Design review of a nanobody against a tick CUB domain-containing protein

The target was a CUB domain-containing protein from Ixodidae.

Target sequence, possibly a single domain of the protein: MEFITTPRFPDDYPPNTDCVWIIEPDVWGTQVKLNFSSFSLEDNCSVDWLDVKSGSNGLAPSVNHYCGQRNPSTLIGTAFMLIFHSDSVGSAKGFNISISAVGLGE

Starting nanobody sequence: QVQLVESGGGLVQAGGSLRLSCAASGSPISRLVMGWYRQAPGKQRELVAVINGNGGTDYADSVEGRSTISSDNAKNTVYLQLSSLKPEDTAVYYCNAYRYLRRFAAPSPMYWGQGTQVTVSS

Computed backbone of the complex, before any changes:
Amino acid sequence: MEFITTPRFPDDYPPNTDCVWIIEPDVWGTQVKLNFSSFSLEDNCSVDWLDVKSGSNGLAPSVNHYCGQRNPSTLIGTAFMLIFHSDSVGSAKGFNISISAVGLGE
Amino acid sequence: QVQLVESGGGLVQAGGSLRLSCAASGSPISRLVMGWYRQAPGKQRELVAVINGNGGTDYADSVEGRSTISSDNAKNTVYLQLSSLKPEDTAVYYCNAYRYLRRFAAPSPMYWGQGTQVTVSS
Repeated sequence: MEFITTPRFPDDYPPNTDCVWIIEPDVWGTQVKLNFSSFSLEDNCSVDWLDVKSGSNGLAPSVNHYCGQRNPSTLIGTAFMLIFHSDSVGSAKGFNISISAVGLGE
Repeated sequence: QVQLVESGGGLVQAGGSLRLSCAASGSPISRLVMGWYRQAPGKQRELVAVINGNGGTDYADSVEGRSTISSDNAKNTVYLQLSSLKPEDTAVYYCNAYRYLRRFAAPSPMYWGQGTQVTVSS
């Protein structure tokens, strides 16, 4: 099981930050599970957000666009691209996402 | 530190063509995923084309069939060729890059150029 976090987590994330993660399974044909163990972004959804795409590039379909304090539901898929954005003002604790593999038909 | 410098914008008549260039420094482009975004006045920035280090490409529906993204590793430069330009294509075009990190690696920063203006007159 691996984790990804906003920079400086659990301290407040830095301003003016754009980060990307590409999450793919180690084994071809399997899936990955994203579980949000912590999620807190600044309440203004136009300025601080996490976008989750179902695929490995920025033109892949967006699954969800997250912001604010509500913990997202667990996601399962074959690949994800996560893009985190923060602007010049406002901050929060950020997020901690656990990542695990899910076997096909198992 | 990856730095990106765009060029090639300007004023063009509808139906015309332009080639935008994005010169990268600080990393070989073969290690980057690079793309072009655009932002029209009062609109949100939108991704229009992307190219990965292996040469794989993808395009937004709004420019598919009218654009080509390509790379030149020797010049460490990515190009966006736009053709059949419409007034709706008027925007500031931004080059973007990030490193493709295998597995559940530490995040890559996204790098941005300062933008180049494209204006399409009717």

Every structure and outcome here was computed, and nothing was measured in a laboratory.

In round 1, swapping V50R and S108R into the starting design, the first reference, gave a far weaker predicted binder. Binder V50 in CDR2 had grazed target N57 and L59, and S108 in CDR3 had formed a backbone hydrogen bond with target V20. The variant could not be placed reliably. Either arginine may have been too bulky or too charged for its site, and neither was kept.

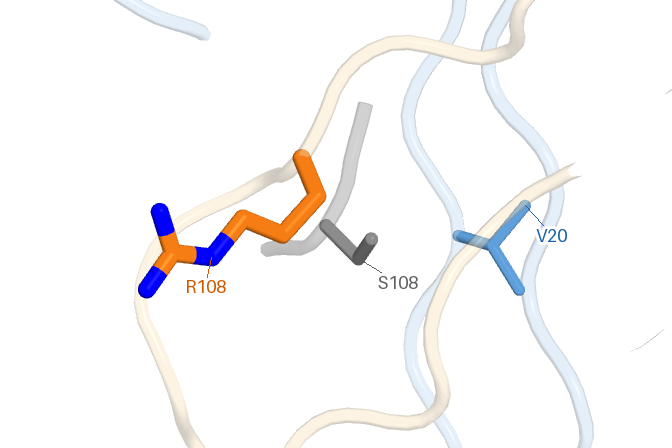
Binder change S108R beside target V20, with the old side chain in gray, the new one in orange and the target in blue. These views use one predicted model apiece and draw its polar contacts as dashes; the text counts only contacts that most of the models share.

In round 2, Y100F and S108D made the nanobody a far poorer predicted binder than the reference. Binder Y100 in CDR3 had rested against target I22 and hydrogen-bonded to E24. Phenylalanine lacks the hydroxyl for that bond, and aspartate brought a charge to the position facing hydrophobic target V20. No dependable complex emerged to separate these possible causes, and both changes were dropped.

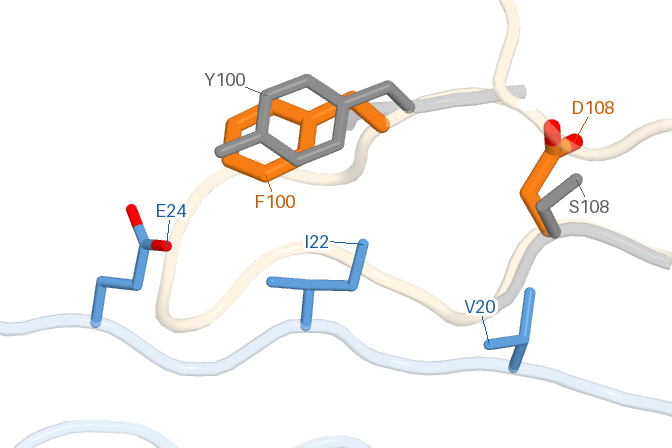
Binder changes S108D and Y100F with target V20, I22 and E24.

In round 3, Y59L and Y98V had essentially no effect on predicted binding, so the reference stood. Binder position 59 in CDR2 only brushed target L59 with either side chain. In CDR3, V98 kept the tyrosine's contact with target V20 but no longer reached M81. Binder M110 lost its backbone bond and packing with target D18, while binder V50 and Y100 gained packing on target L59 and E24, respectively. These shifts may have cancelled out.

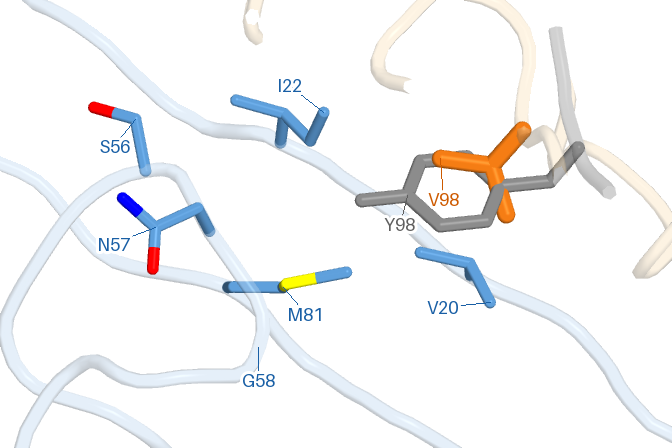
Binder change Y98V with target V20, I22, N57 and M81.

In round 4, L101I and P107L left predicted target engagement comparable to the reference, and neither was adopted. Binder position 101 gave up a faint contact with target I22, and F104 gained one with target P25. Binder L107 lay against target C19 and W21 as the proline had, suggesting that this hydrophobic patch did not require the proline ring.

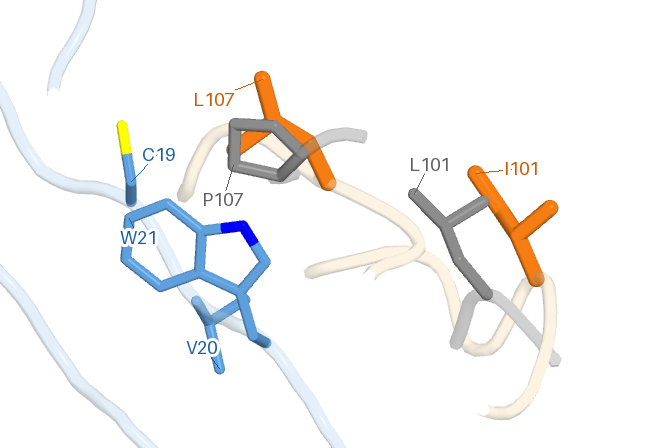
Binder changes P107L and L101I with target C19, V20 and W21.

In round 5, A105G and P109M brought a predicted gain in complex formation, and the variant became the reference. Binder A105 had lightly touched target I4, and glycine also came near W21. Binder M109 added target T17 to the proline's glancing contacts with D18 and C19. Such light contacts did not explain the gain. Both changes allow more backbone freedom, which may have helped CDR3 settle, but neither was tested alone.

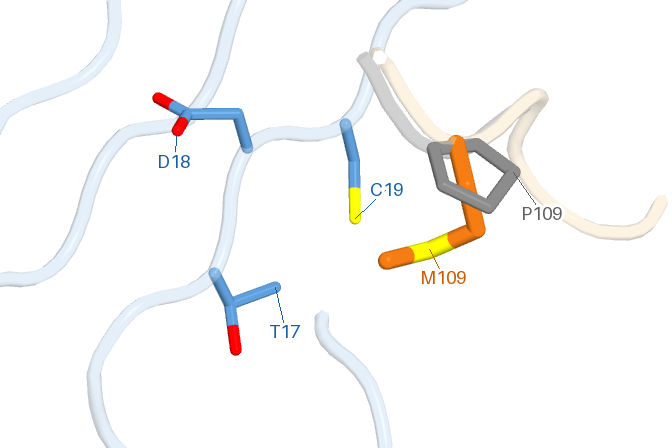
Binder change P109M with target T17, D18 and C19.

In round 6, Y59W and Y100F weakened predicted binding to the target and were discarded. Binder W59 remained at the fringe of target L59, whereas F100 lost both the hydrogen bond to target E24 and the packing on I22. This suggested that the tyrosine hydroxyl helped hold the ring in place, although a cost from Y59W could not be excluded.

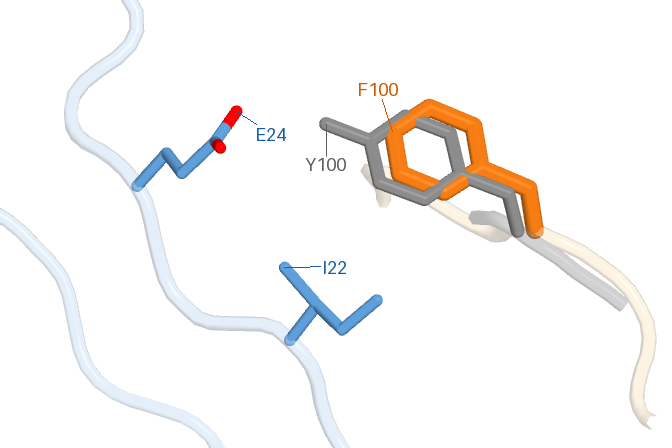
Binder change Y100F with target I22 and E24.

In round 7, swapping Y100F and S108D into the updated reference gave a far weaker predicted binder, which was set aside. As in round 2, these changes struck the binder positions facing target V20, I22 and E24 and left no trustworthy complex. Because Y100F had still allowed one in round 6, the aspartate probably added harm of its own, perhaps by disturbing the backbone pairing with target V20.

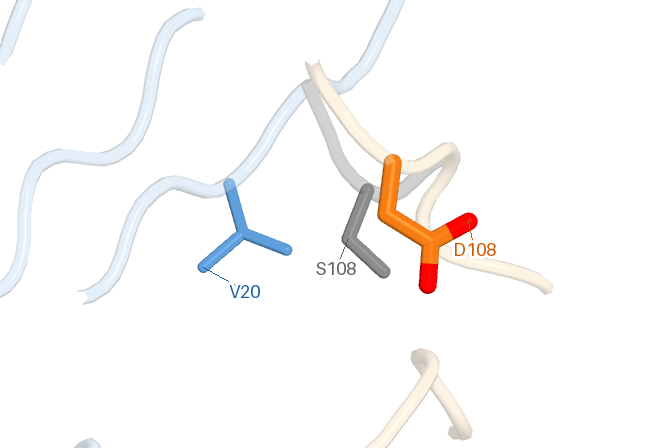
Binder change S108D beside target V20.

In round 8, Y98D and S108Y made the design a far poorer predicted binder than the reference, which was retained. Binder Y98 had covered target V20, I22 and M81, a nonpolar patch where burying a carboxylate would be costly. A tyrosine at binder position 108 might also have crowded the backbone bond to target V20. Both ideas remained inferences, since the variant's placement was uncertain.

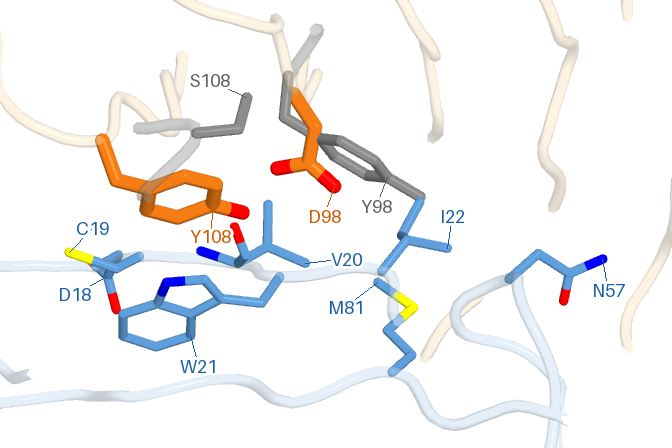
Binder changes Y98D and S108Y, laid onto the earlier design's pose, with target D18, V20, I22 and M81.

In round 9, P107M alone greatly improved predicted binding and joined the reference. The methionine kept the contacts with target C19 and W21 and extended to P7. Binder F104 also gained packing on target E24 and S100, as did binder M109 on target C19. Leucine had brought no gain in round 4, albeit in a different background, so methionine's long, flexible chain may have mattered more than hydrophobicity alone.

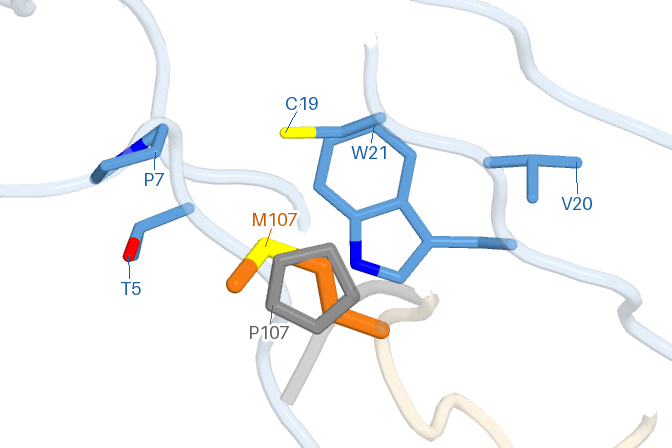
Binder change P107M with target T5, P7, C19 and W21.

In round 10, Y98N and R103H sharply reduced predicted target engagement and were not kept. Binder R103 had made no lasting target contact, while Y98 had sat against target V20 and M81. Putting a small polar amide on that hydrophobic patch was the likelier cause, though the changes were paired and there was no reliable structure to inspect.

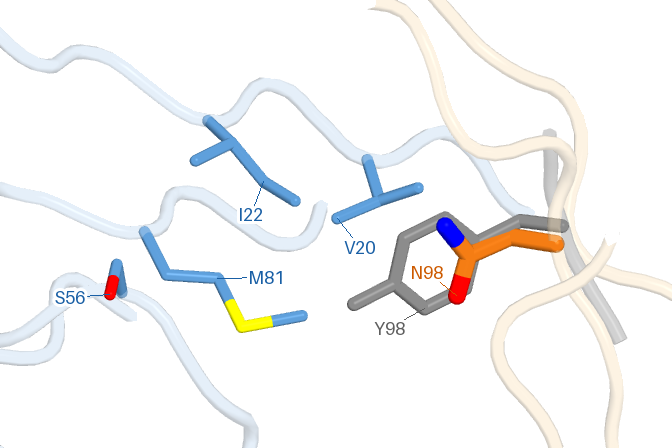
Binder change Y98N with target V20, I22, S56 and M81.

In round 11, Y59F and G105R led to a predicted loss in complex formation, leaving the reference in place. Binder F59 still only skimmed target L59. Where G105 had lightly touched target I4, W21, I22, I23 and I99, arginine formed salt bridges with E2 and D26, bonded to the E24 backbone and leaned on I99. However, binder F104 lost its packing on target E2 and I23, and binder D58 lost a hydrogen bond to target N57. The new, probably exposed charge pairs may not have repaid the disturbance to F104.

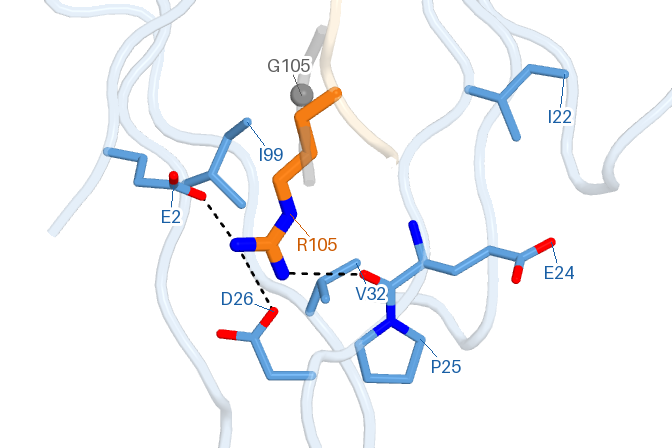
Binder change G105R with target E2, E24, D26 and I99.

In round 12, Y98P greatly weakened predicted binding to the target and was dropped. This single change removed the aromatic ring that had met target V20 and M81, and no convincing complex was found. Since the similarly small valine had been tolerated in round 3, proline's restricted backbone and missing amide hydrogen were more plausible causes than size.

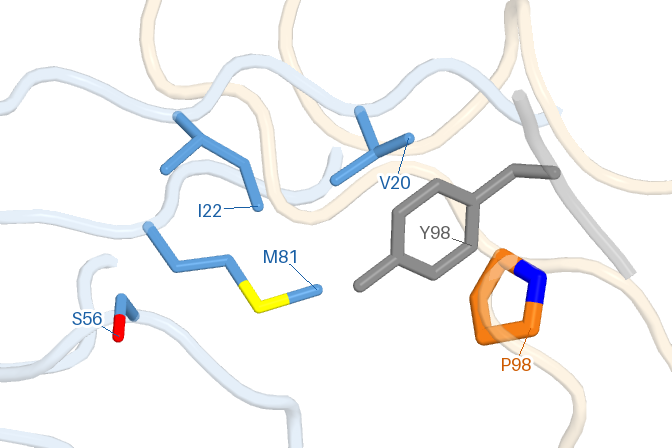
Binder change Y98P, laid onto the earlier design's pose, with target V20, I22, S56 and M81.

In round 13, swapping in P28T left an about equally good predicted binder, and the reference was unchanged. This CDR1 position made no persistent target contact as either proline or threonine, consistent with its lying outside the interface.

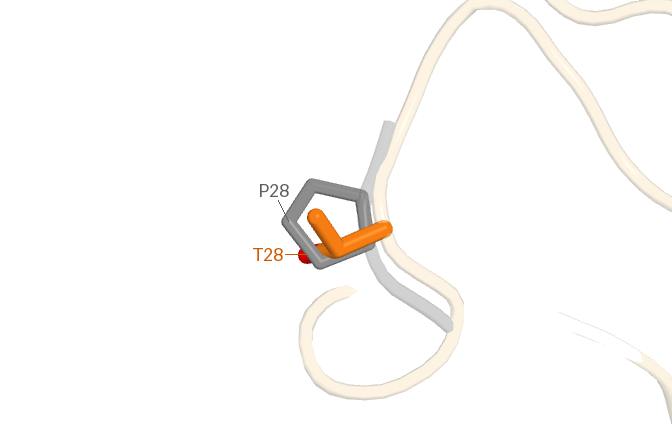
Binder change P28T, with no target residue close enough to be drawn.

In round 14, Y100F and G105L produced a far poorer predicted binder than the reference and were discarded. Binder F100 again let go of target I22 and E24. Binder L105 pressed against target E2, I23 and I99, all partners of binder F104, which lost its contact with target S100. Binder M109 also lost its packing on target C19. Competition with F104 may have compounded the loss of the tyrosine hydroxyl.

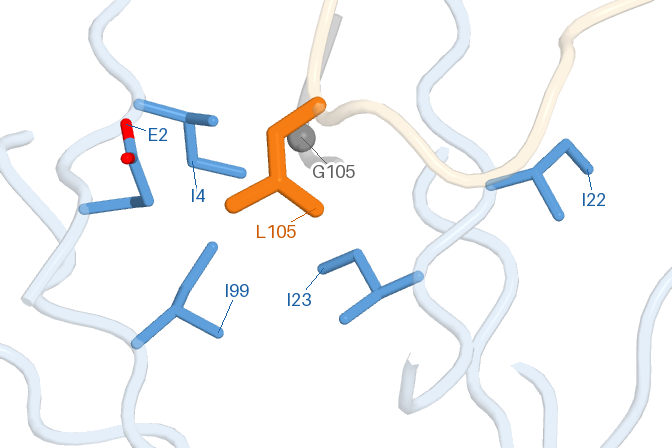
Binder change G105L with target E2, I4, I23 and I99.

In round 15, F104I and M110Y greatly weakened predicted binding, and neither was carried forward. Binder F104 had spanned target E2, I23, E24, V32, I99 and S100, but isoleucine reached only I23 and E24. Binder Y110 preserved the backbone bond to target D18 and the packing on D18, V20 and I83. Binder G105 gained a backbone bond to target I22, while D58 lost its bond to target N57 and M109 its packing on target C19. The contacts pointed toward the missing ring at position 104, without clearing M110Y.

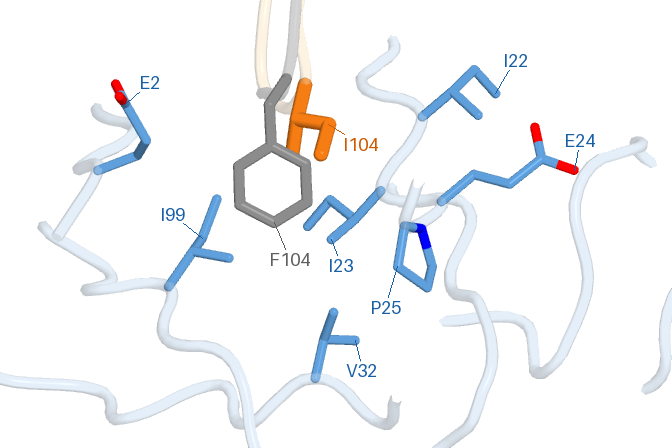
Binder change F104I with target E2, I23, E24, V32 and I99.

In round 16, D58V and F104Y left predicted target engagement far below that of the reference, which stood. Binder V58 still met target L59 but could not hydrogen-bond to N57. Binder Y104 retained only target I23 and I99, perhaps because its hydroxyl fitted poorly in a partly hydrophobic site. Once more, binder G105 gained the backbone bond to target I22 and M109 lost its packing on target C19. Either change could have driven the decline.

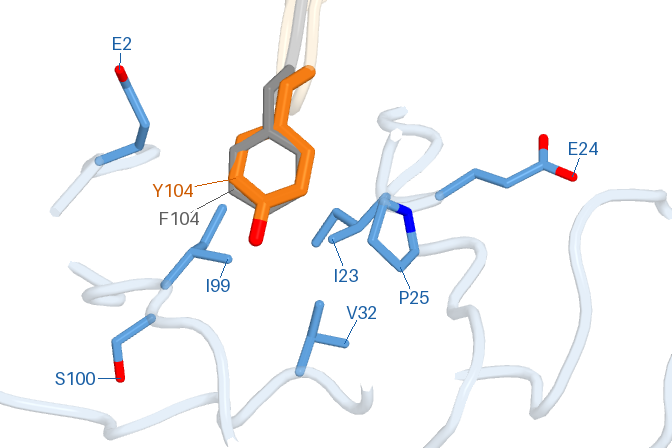
Binder change F104Y with target E2, I23, V32, I99 and S100.

In round 17, V50Y and A106F gave a predicted gain in complex formation, and both entered the reference. Binder Y50 lay against target N57 and L59, which valine had only grazed, while position 106 stayed in light contact with target V20, W21 and I22. The gain came although binder D58 lost its bond to target N57 and M107 its packing on target P7. Fuller coverage of the target loop by Y50 was a plausible reason, but its share could not be separated from that of F106.

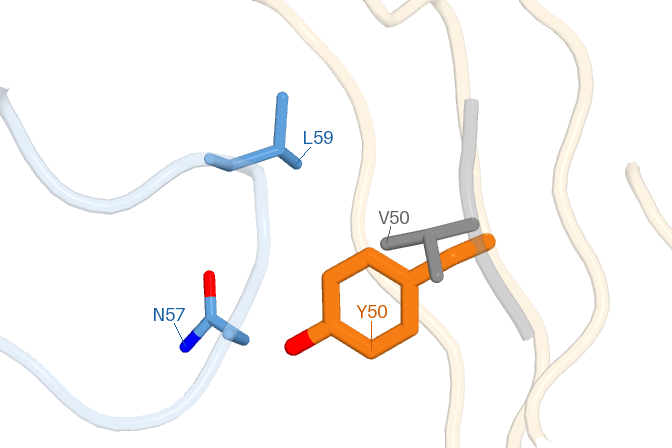
Binder change V50Y with target N57 and L59.

This last reference was the best design overall. It carried V50Y, A105G, A106F, P107M and P109M, and was predicted to bind far better than the start, through a confidently modelled interface.

Final nanobody sequence: QVQLVESGGGLVQAGGSLRLSCAASGSPISRLVMGWYRQAPGKQRELVAYINGNGGTDYADSVEGRSTISSDNAKNTVYLQLSSLKPEDTAVYYCNAYRYLRRFGFMSMMYWGQGTQVTVSS

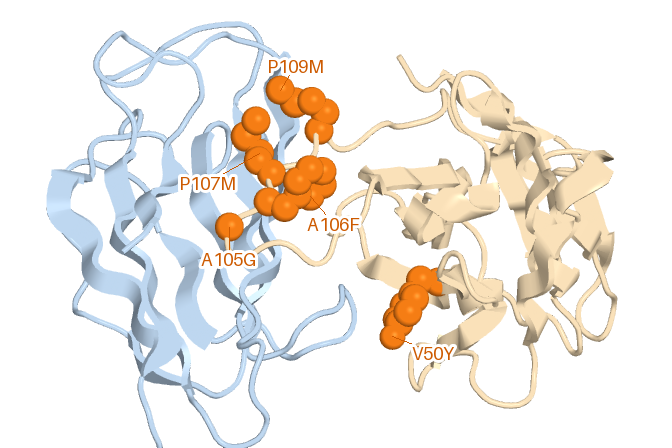
The whole final complex, with the target in pale blue, the binder in pale orange and the side chains that differ from the start as orange spheres.

The predictions favored a binder whose CDR3 ran along a target strand, with backbone hydrogen bonds from binder S108 to target V20 and from M110 to target D18. Hydrophobic side chains surrounded that pairing: binder M110 on target V20 and I83, M109 on target C19, and Y98 on target V20, I22 and M81, where valine also appeared tolerable. Methionine at binder position 107, against target C19 and W21, was the only gain traced to a single change. The predictions also favored tyrosine at binder position 100, to cover target I22 and bond to E24, and phenylalanine at 104, to fill the site around target I23, V32 and I99, with a small residue next door at 105. Binder L47, Y50 and D58 formed a second patch on the target loop from N57 to L59, where an aromatic ring at position 50 was well accommodated.

The predictions argued against proline at binder position 98. On the less certain evidence of paired changes, they also disfavored small polar or charged residues at 98, charged or bulky ones at 108, arginine at 50, removal of the Y100 hydroxyl and replacement of F104 with isoleucine or tyrosine. Large side chains at 105 were likewise disfavored, apparently because their new contacts came at the expense of F104.